# Side-chain replacements in a minibinder against the delta subunit of rod cGMP phosphodiesterase

The target was the retinal rod rhodopsin-sensitive cGMP 3',5'-cyclic phosphodiesterase subunit delta.

Target sequence: MADQANRAKTILKGFKLNWMNLRDGESGKVLWQGIDDLSAPGVEHQAQVPKKILKCKSVSREINFSSTEKMEKFRLEQKVFFKGQCLEEWYFEFGFVIPNSTNTWQSLIEAAPENQMMSASVLNGNIVIETKFFDDDLLVSTSTVRLFYV

Starting binder sequence: QTYGEELLERLRAATTPEGQVAVIREFDRHANQNPETYPEVKKLLLIWWAENDNLSPKVLAALTRVIEELKEKVDAMYGNPGRKKKPGQ

Predicted starting complex, target first:
């Protein structure tokens, strides 16, 4: 137990999210870009994203990150909360991370069917993304980001 | 206008927690009898929730229970691709 907790702290200490893009999955056009480290635990981050992202059939997410530590299976578990109620769960796997590396990770996020999509006015300020960062079965950190649609 | 939309109007007009719970339960009954409406009913309840920030505890409990049930049914209907088995569970 103590060895796993120490390993998680070491991985987290050596991890940095450098930037993130969100692109329209159809056109490839960049819709949002952030350079803040939204992965940092202990604070609820905020992000302002354009309303038009809600009309995309899919969104391509690019994450650029650095890690001093090797990871055998870097992966994310994400929950989408509306006013504290979990509405969606997502799972993404990067895989092996070379120690002292910088990587760009592209993931595709498909939109819900049109008849389930809610307007920006309904979602604005009500959506929190909880991200759990793992190396295989080892939980490294948990972070949260509240979304505003502008 | 759908029956779900009529229920939303009734929910907006309800002024007591007991009345609000009654309409939420009618949404639940309607969806269970008409599974094709699961996505619509979930959406309508979320719209109402966005309009009402200070719900009583009993209304919130009824609302979140129905929304959670609808989420599970909608996920089953569309095969949510982000939902996967967790190792060791």
């Amino acid at each position: 137990m103590a060895d796993q907790a120490n390993r998680a702290k070491t991985i987290l200490k050596g991890f940095k999210l450098n930037w993130m893009n969100l692109r329209d999955g159809e056109s490839g056009k960049v819709l949002w870009q952030g350079i803040d480290d939204l992965s940092a635990p202990g604070v609820e981050h905020q992000a302002q994203v354009p309303k038009k992202i809600l009309k995309c059939k899919s969104v391509s997410r690019e994450i650029n990150f650095s890690s001093t530590e090797k990871m055998e299976k870097f992966r994310l578990e994400q929950k989408v909360f509306f006013k504290g109620q979990c509405l969606e769960e997502w799972y993404f796997e990067f895989g092996f991370v070379i120690p002292n590396s910088t990587n760009t990770w592209q993931s595709l996020i498909e939109a819900a069917p049109e008849n389930q999509m809610m307007s920006a006015s309904v979602l604005n300020g009500n959506i929190v993304i909880e991200t759990k960062f793992f190396d295989d079965d080892l939980l490294v950190s948990t972070s949260t980001v509240r979304l505003f649609y502008v | 206008q759908t029956y779900g939309e009529e229920l939303l109007e009734r929910l907006r007009a309800a002024t007591t927690p007991e009345g609000q719970v009654a309409v939420i339960r009618e949404f639940d009954r309607h969806a269970n009898q008409n599974p094709e409406t699961y996505p619509e009913v979930k959406k309508l309840l979320l719209i109402w929730w966005a309009e009402n920030d200070n719900l009583s505890p009993k209304v919130l409990a009824a609302l979140t229970r129905v929304i959670e049930e609808l989420k599970e049914k909608v996920d089953a209907m569309y095969g949510n691709p982000g939902r996967k088995k967790k190792p060791g569970q």

Every structure and every judgment of binding below was predicted by computation, and none was measured.

## 1. Leu46Phe + Ala50Tyr

The first candidate altered the binder's third helix, where Leu46 lay against target Phe82, Leu87 and Met118, and Ala50 against target Val122. The pair was expected to hurt binding severely. No reliable bound arrangement emerged. Two aromatic rings may have been too bulky for this hydrophobic patch, although their effects could not be separated.

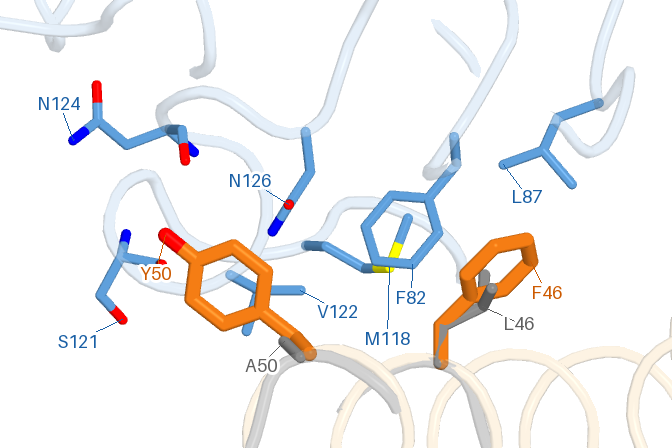
Leu46Phe + Ala50Tyr overlaid on the parent pose near target Phe82, Leu87, Met118 and Val122, with old side chains gray, new ones orange and target residues blue. Here and below, any dashes link polar atoms that lie close in one sampled model; the text follows the consensus of the predictions, so the two can differ.

## 2. Lys42Phe + Ile47Pro

In the same helix, Lys42 grazed target Leu87 and Ile47 grazed target Val122. Replacing both was expected to do great harm, and the binder could not be placed with confidence. Proline lacks the amide hydrogen needed within a helix, so Pro47 may have distorted this one; a contribution from Phe42 was not excluded.

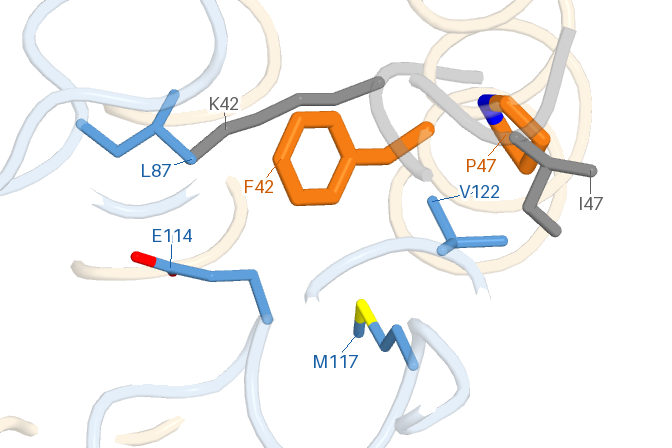
Lys42Phe + Ile47Pro with target Leu87, Glu114, Met117 and Val122.

## 3. Leu46Ser

This candidate changed only Leu46, the binder residue resting on target Phe82, Leu87 and Met118. Serine was expected to hurt badly. The complex lost any well-defined pose, probably because a small polar side chain could not cover the nonpolar surface that leucine had buried.

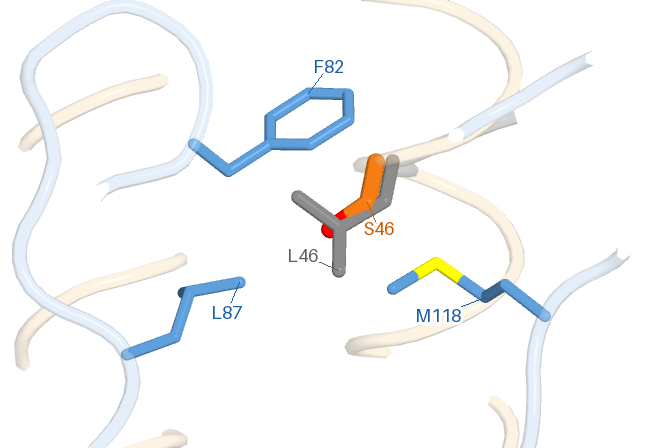
Leu46Ser overlaid on the parent pose beside target Phe82, Leu87 and Met118.

## 4. Lys43Arg + Lys84Arg

Binder Lys43, in the third helix, hydrogen-bonded to the backbone of target Met117, while Lys84, in the C-terminal loop, brushed target Tyr91. The replacements were expected to make little difference and were not kept. Arg43 packed on target Met118 in place of the hydrogen bond, Arg84 remained peripheral, and binder Pro39 met target Gln116. Preserving long, positive side chains probably made the exchange tolerable.

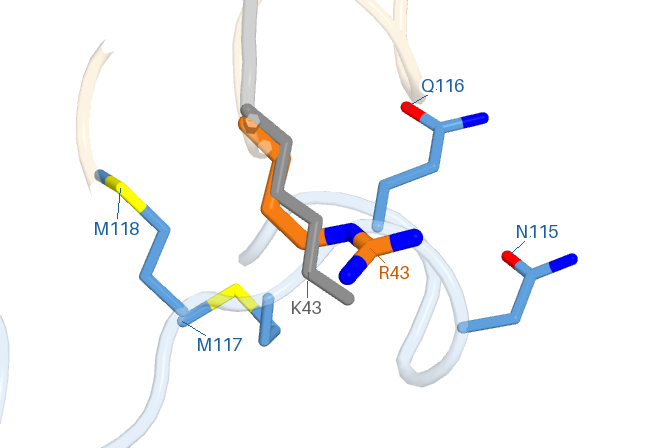
Lys43Arg with target Asn115, Gln116, Met117 and Met118.

## 5. Thr64Leu + Glu68Thr

Both positions lay in the fourth helix, facing target Gln85. Thr64 packed against it and made a backbone hydrogen bond to it, whereas Glu68 touched it only lightly. The candidate was expected to hurt considerably. Leu64 kept the packing without the hydrogen bond, and Thr68 stayed marginal. Binder Lys71 gained a hydrogen bond to the backbone of target Leu87, but binder Asp75 approached target Glu88. The lost bond and the proximity of like charges may both have been costly.

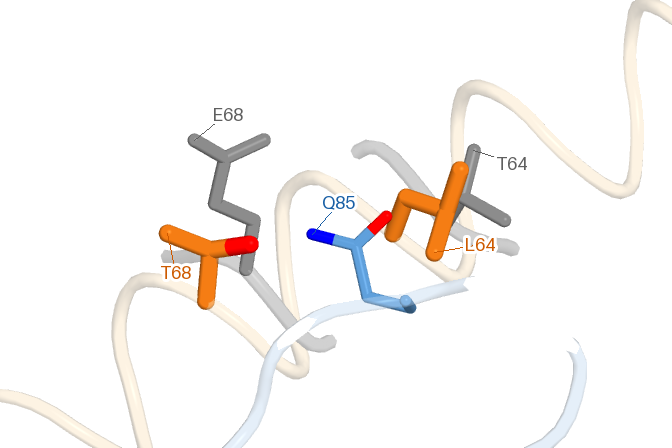
Thr64Leu + Glu68Thr beside target Gln85.

## 6. Leu46Ile

Leu46, in contact with target Phe82, Leu87 and Met118, was exchanged for its isomer. This replacement was expected to help, and the candidate became the parent sequence. Ile46 touched the same residues, so the contacts did not explain the gain. Together with the serine result, it suggested that the site favored a medium-sized aliphatic group, with the branching of isoleucine perhaps fitting better.

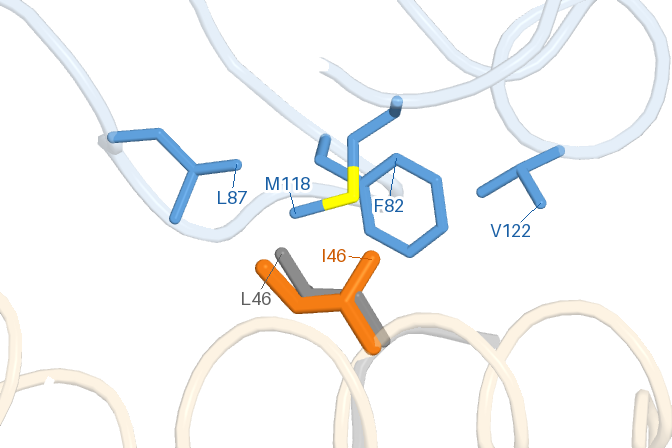
Leu46Ile with target Phe82, Leu87, Met118 and Val122.

## 7. Trp49Phe + Ile67Arg

Trp49, in the third helix, packed on target Phe82, Lys83 and Gln85 and made a backbone hydrogen bond to Lys83. Ile67, in the fourth, skimmed target Gln85 and Leu87. Changing them was expected to hurt greatly. No dependable pose remained. The smaller ring may have covered too little surface, or arginine may have brought charge too close to the hydrophobic patch.

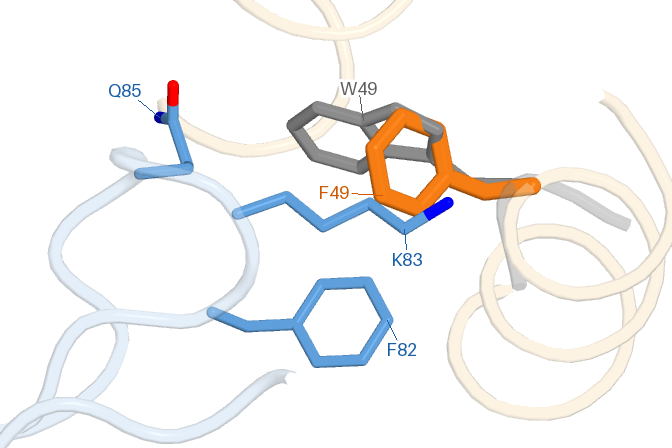
Trp49Phe overlaid on the parent pose beside target Phe82, Lys83 and Gln85.

## 8. Ala50Leu + Lys85Tyr

Binder Ala50 sat against target Val122, and binder Lys85, in the terminal loop, made glancing contact with target Tyr91. A large penalty was expected from this pair. The binder's position again became uncertain. As with tyrosine earlier, a larger residue at position 50 may have lacked room, but neither replacement had been made alone.

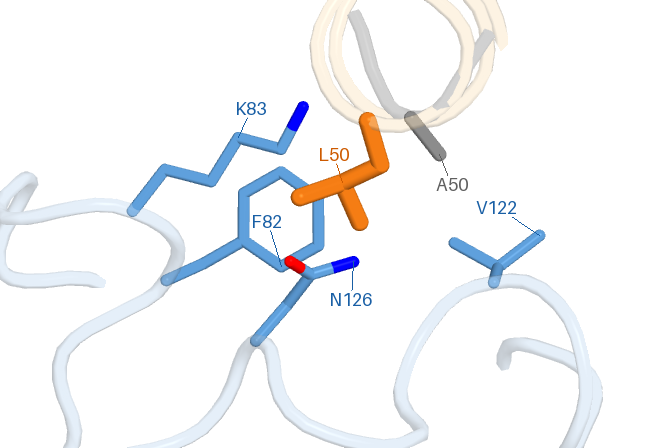
Ala50Leu overlaid on the parent pose near target Phe82, Lys83, Val122 and Asn126.

## 9. Ile47Leu + Asn52Ala

Ile47 lay just within reach of target Val122, and Asn52, in the loop after the third helix, just within reach of target Lys83. The replacements were expected to hurt substantially. Leu47 remained marginal and Ala52 had no stable contact. Target Lys83 also lost its backbone hydrogen bond with binder Trp49 and its salt bridge with binder Asp53. The original residues may therefore have helped to position their neighbors.

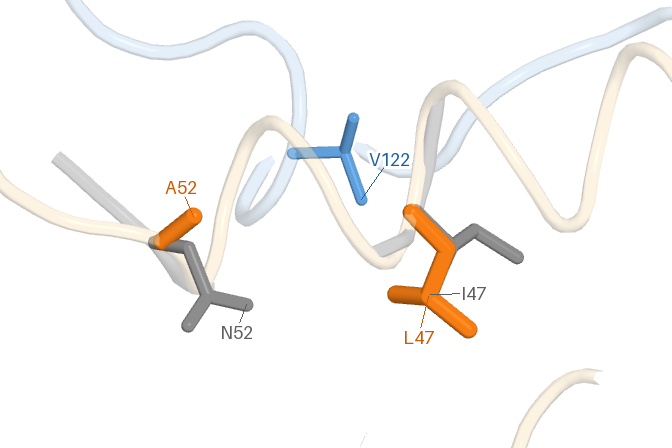
Ile47Leu + Asn52Ala with target Val122.

## 10. Trp49Gln + Lys86Trp

This candidate replaced binder Trp49, which covered target Phe82, Lys83 and Gln85, and the loop residue Lys86, which leaned on target Tyr91. It was expected to hurt heavily. No convincing complex formed in the model. Both candidates lacking Trp49 had now behaved this way, consistent with a need for the broad indole ring, though each carried a second replacement.

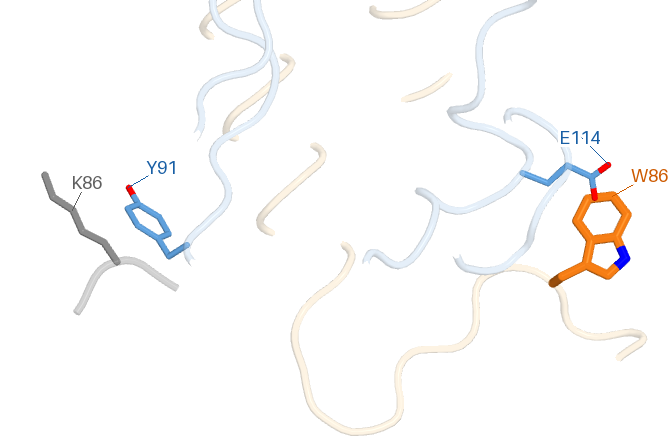
Lys86Trp overlaid on the parent pose with target Tyr91 and Glu114.

## 11. Ala76Phe + Met77Gln

Ala76 and Met77, in the loop following the fourth helix, had no persistent contact with the target. Their replacement was expected to help, and both changes entered the parent sequence.

The pose shifted, and the loop joined the interface. Phe76 packed on target Leu87, Glu88, Met118, Leu123 and Ile127. Gln77 packed on target Met117, Met118 and Leu123, bonded backbone to backbone with Ala112, and hydrogen-bonded to the backbone of Met118. Both new residues and binder Tyr78 made backbone hydrogen bonds to target Glu88. Elsewhere, binder Lys43 switched its hydrogen bond from the backbone of target Met117 to that of Asn115, and binder Glu68 bonded to target Gln85. An aromatic anchor beside a polar residue plausibly satisfied both the hydrophobic surface and the exposed backbone, but the credit could not be divided.

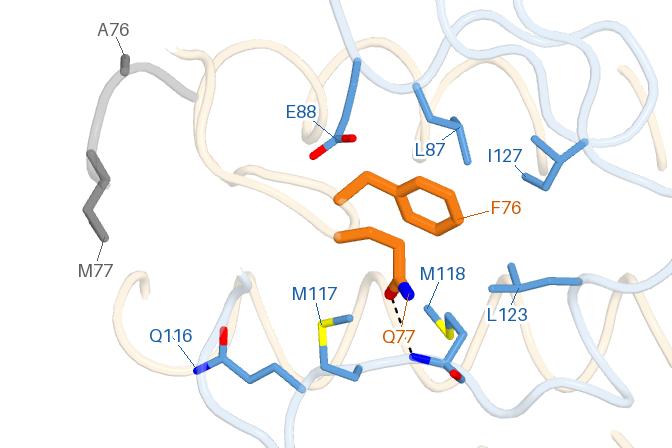
Ala76Phe + Met77Gln, with the old binder overlaid on the new pose, near target Leu87, Glu88, Met117, Met118, Leu123 and Ile127.

## 12. Thr64Arg + Tyr78Leu

In the new parent sequence, Thr64 packed on target Gln85. Tyr78, besides its bond to target Glu88, lay against target Trp90, Ile109, Ala111 and Met117. This combination was expected to hurt sharply. In a shifted pose, Arg64 hydrogen-bonded to target Gln85 and the backbone of Lys83 and Gly84, but Leu78 made no lasting contact. Binder Phe76 lost its hold on target Leu87, Glu88 and Met118. New bonds from the helix apparently could not compensate for loosening the loop.

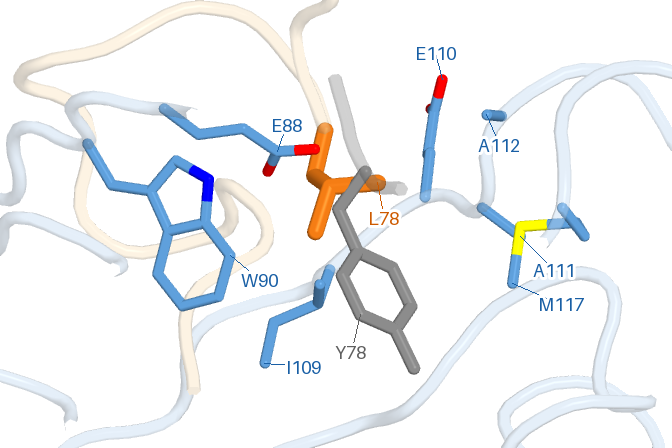
Tyr78Leu with target Glu88, Trp90, Ile109, Ala111 and Met117.

## 13. Lys43His + Lys71Glu

Binder Lys43 bonded to the backbone of target Asn115 and packed on Met118. Lys71, in the fourth helix, rested on target Cys86 and Leu87 and formed a salt bridge with Glu89. Replacing both lysines was expected to be very damaging. His43 packed on target Gln116 and Met118 without the hydrogen bond, Glu71 retained only Leu87, and binder Glu68 lost its bond to target Gln85. Charge reversal near target Glu88 and Glu89 was a plausible cause, though it was not isolated.

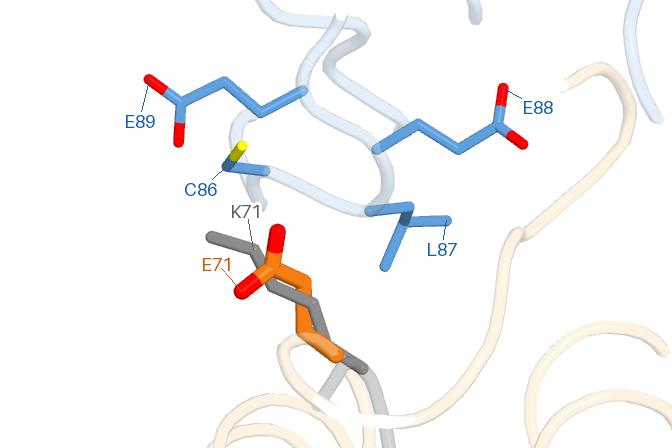
Lys71Glu with target Cys86, Leu87, Glu88 and Glu89.

## 14. Asn80Gln

The binder's loop residue Asn80 hydrogen-bonded to the backbone of target Glu89. Lengthening it by one methylene group was expected to hurt a great deal. The pose moved, Gln80 only brushed target Leu108, and binder Phe76 lost contact with target Leu87 and Glu88. New contacts, including binder Pro81 on target Glu110, did not offset this. The shorter amide probably had the reach needed to keep the loop in register.

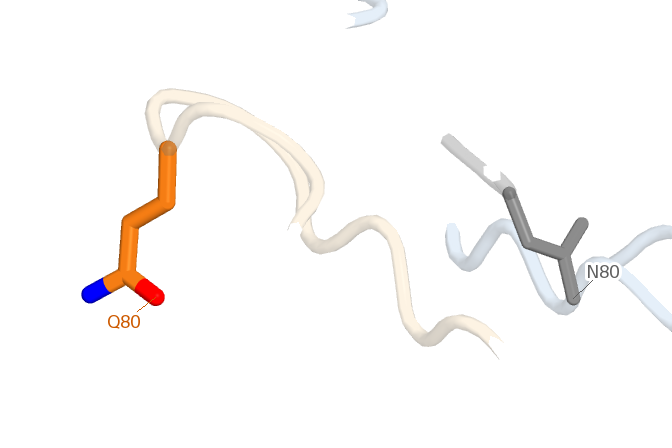
Asn80Gln, with the old binder overlaid on the new pose and no target residue near enough to be drawn.

## 15. Arg29Ala + Asp75Pro

Arg29, in the second helix, had no stable target contact, and Asp75, at the start of the terminal loop, grazed target Glu88. The pair was expected to help and was carried into the parent sequence. Ala29 stayed out of the interface, while Pro75 packed on target Ala112. Proline may have stiffened the loop while removing a negative charge near Glu88, although an indirect effect of Ala29 remained possible.

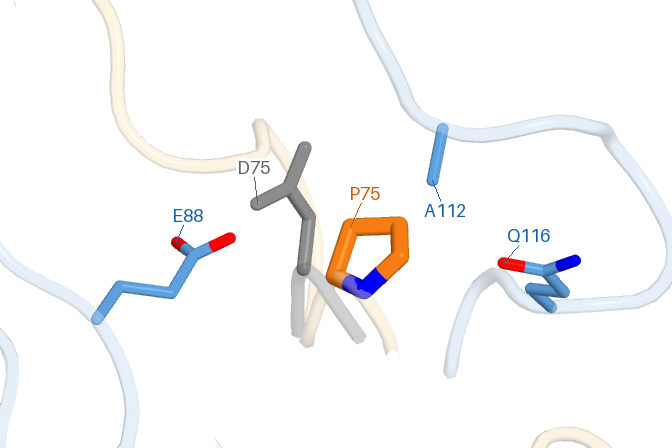
Asp75Pro with target Glu88, Ala112 and Gln116.

## 16. Ala50Glu + Tyr78Asn

Binder Ala50 still touched target Val122, and binder Tyr78 still spanned target Trp90, Ile109, Ala111 and Met117. These replacements were expected to hurt severely. The model yielded no trustworthy pose. Each put a polar group against largely nonpolar surface, and either could have been responsible.

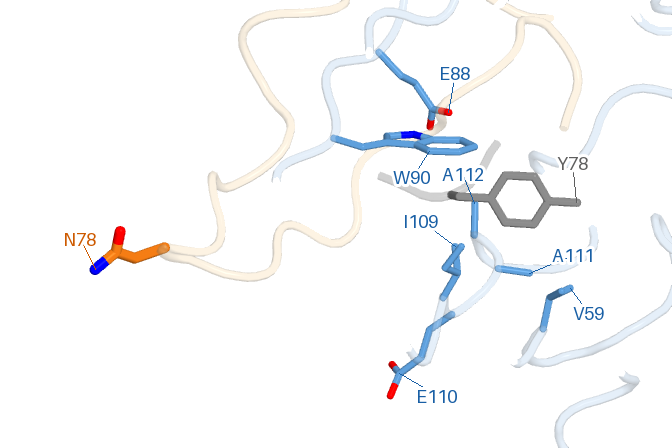
Tyr78Asn overlaid on the parent pose near target Val59, Glu88, Trp90, Ile109 and Ala111.

## 17. Lys43Val + Phe76Pro

Binder Lys43 contacted target Asn115 and Met118. Phe76 by now packed on target Val80, Phe82, Leu87, Glu88, Met118, Leu123 and Ile127. The candidate was expected to fare far worse than the parent sequence. The pose shifted: Val43 packed on target Gln116 and Met118 without a hydrogen bond, Pro76 merely skimmed target Glu89, and binder Gln77 separated from target Met117 and Met118. Removing the ring probably unseated the loop, though Val43 may have contributed.

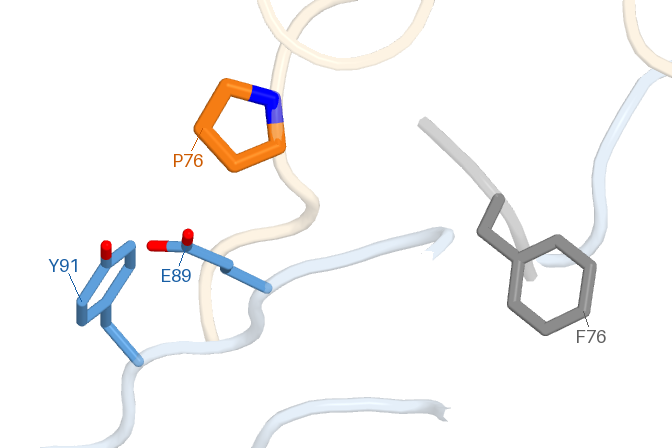
Phe76Pro, with the old binder overlaid on the new pose, near target Glu89 and Tyr91.

## 18. Lys42Asn + Gly79Pro

Binder Lys42 lightly touched target Leu87 and Met118, and the loop residue Gly79 lightly touched target Glu88. The pair was expected neither to help nor to hurt appreciably, and the parent sequence was retained. Asn42 grazed target Met118, Pro79 packed on target Ala112, and binder Pro81 reached target Ile109. Both positions seemed tolerant, and added contacts brought no clear predicted benefit.

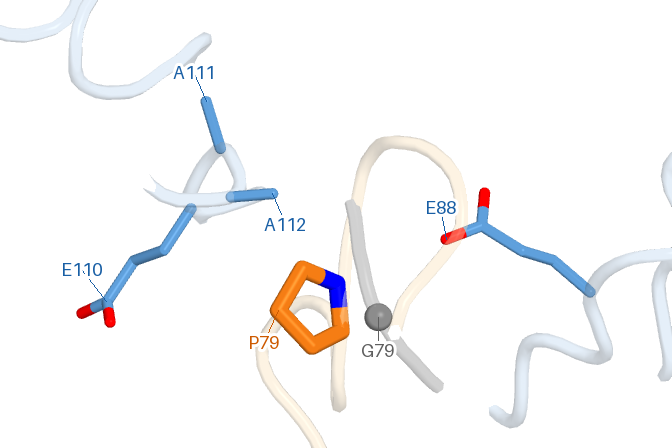
Gly79Pro with target Glu88, Glu110, Ala111 and Ala112.

## 19. Phe76Gln

Binder Phe76, set among target Val80, Phe82, Leu87, Met118, Leu123 and Ile127, was replaced alone. Glutamine was expected to hurt greatly. Gln76 gave up that packing for a hydrogen bond to the backbone of target Glu89, and binder Lys43 and Gln77 both lost contact with target Met118. This single replacement supported the inference that the hydrophobic ring anchored the loop and steadied neighboring contacts.

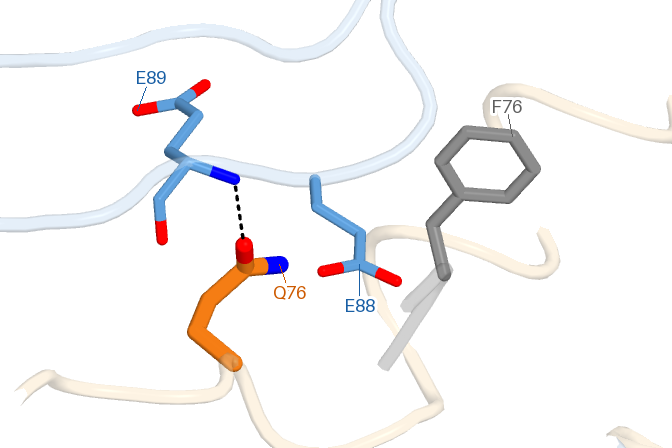
Phe76Gln, with the old binder overlaid on the new pose, near target Glu88 and Glu89.

## The resulting design and the preferences of the target

The best design was candidate 15, carrying Arg29Ala + Leu46Ile + Asp75Pro + Ala76Phe + Met77Gln. It was predicted to bind far better than the starting binder, with a confidently modelled interface.

Final binder sequence: QTYGEELLERLRAATTPEGQVAVIREFDAHANQNPETYPEVKKLLIIWWAENDNLSPKVLAALTRVIEELKEKVPFQYGNPGRKKKPGQ

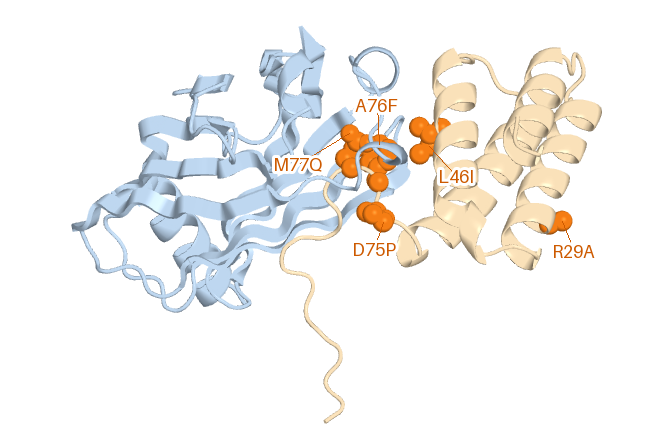
The final complex, with the target pale blue, the binder pale orange and side chains that differ from the start as orange spheres.

The predictions favored an interface shared between the helices and the terminal loop. In the third helix, they favored isoleucine at position 46 against target Phe82 and Met118. Less conclusively, they favored tryptophan at 49 against target Phe82, Lys83 and Gln85, and a small residue at 50 against target Val122. Around these, the best design retained binder Lys43 near the backbone of target Asn115, Asp53 paired with target Lys83, Thr64 and Glu68 beside target Gln85, and Lys71 paired with target Glu89.

In the loop, the predictions favored phenylalanine at 76 in the target's hydrophobic cluster and tyrosine at 78 against target Trp90 and Ile109. Proline at 75 and glutamine at 77 accompanied predicted gains, and asparagine was preferred to glutamine at 80. Backbone hydrogen bonds to target Glu88, Tyr91 and Ala112 appeared to secure this segment.

The clearest changes to avoid, on these predictions, were polar residues at binder positions 46 and 76 and a longer amide at 80. Paired replacements also argued against proline within the third helix, bulk or charge at 50, loss of the aromatic residues at 49 and 78, and negative charge facing target Glu88 and Glu89.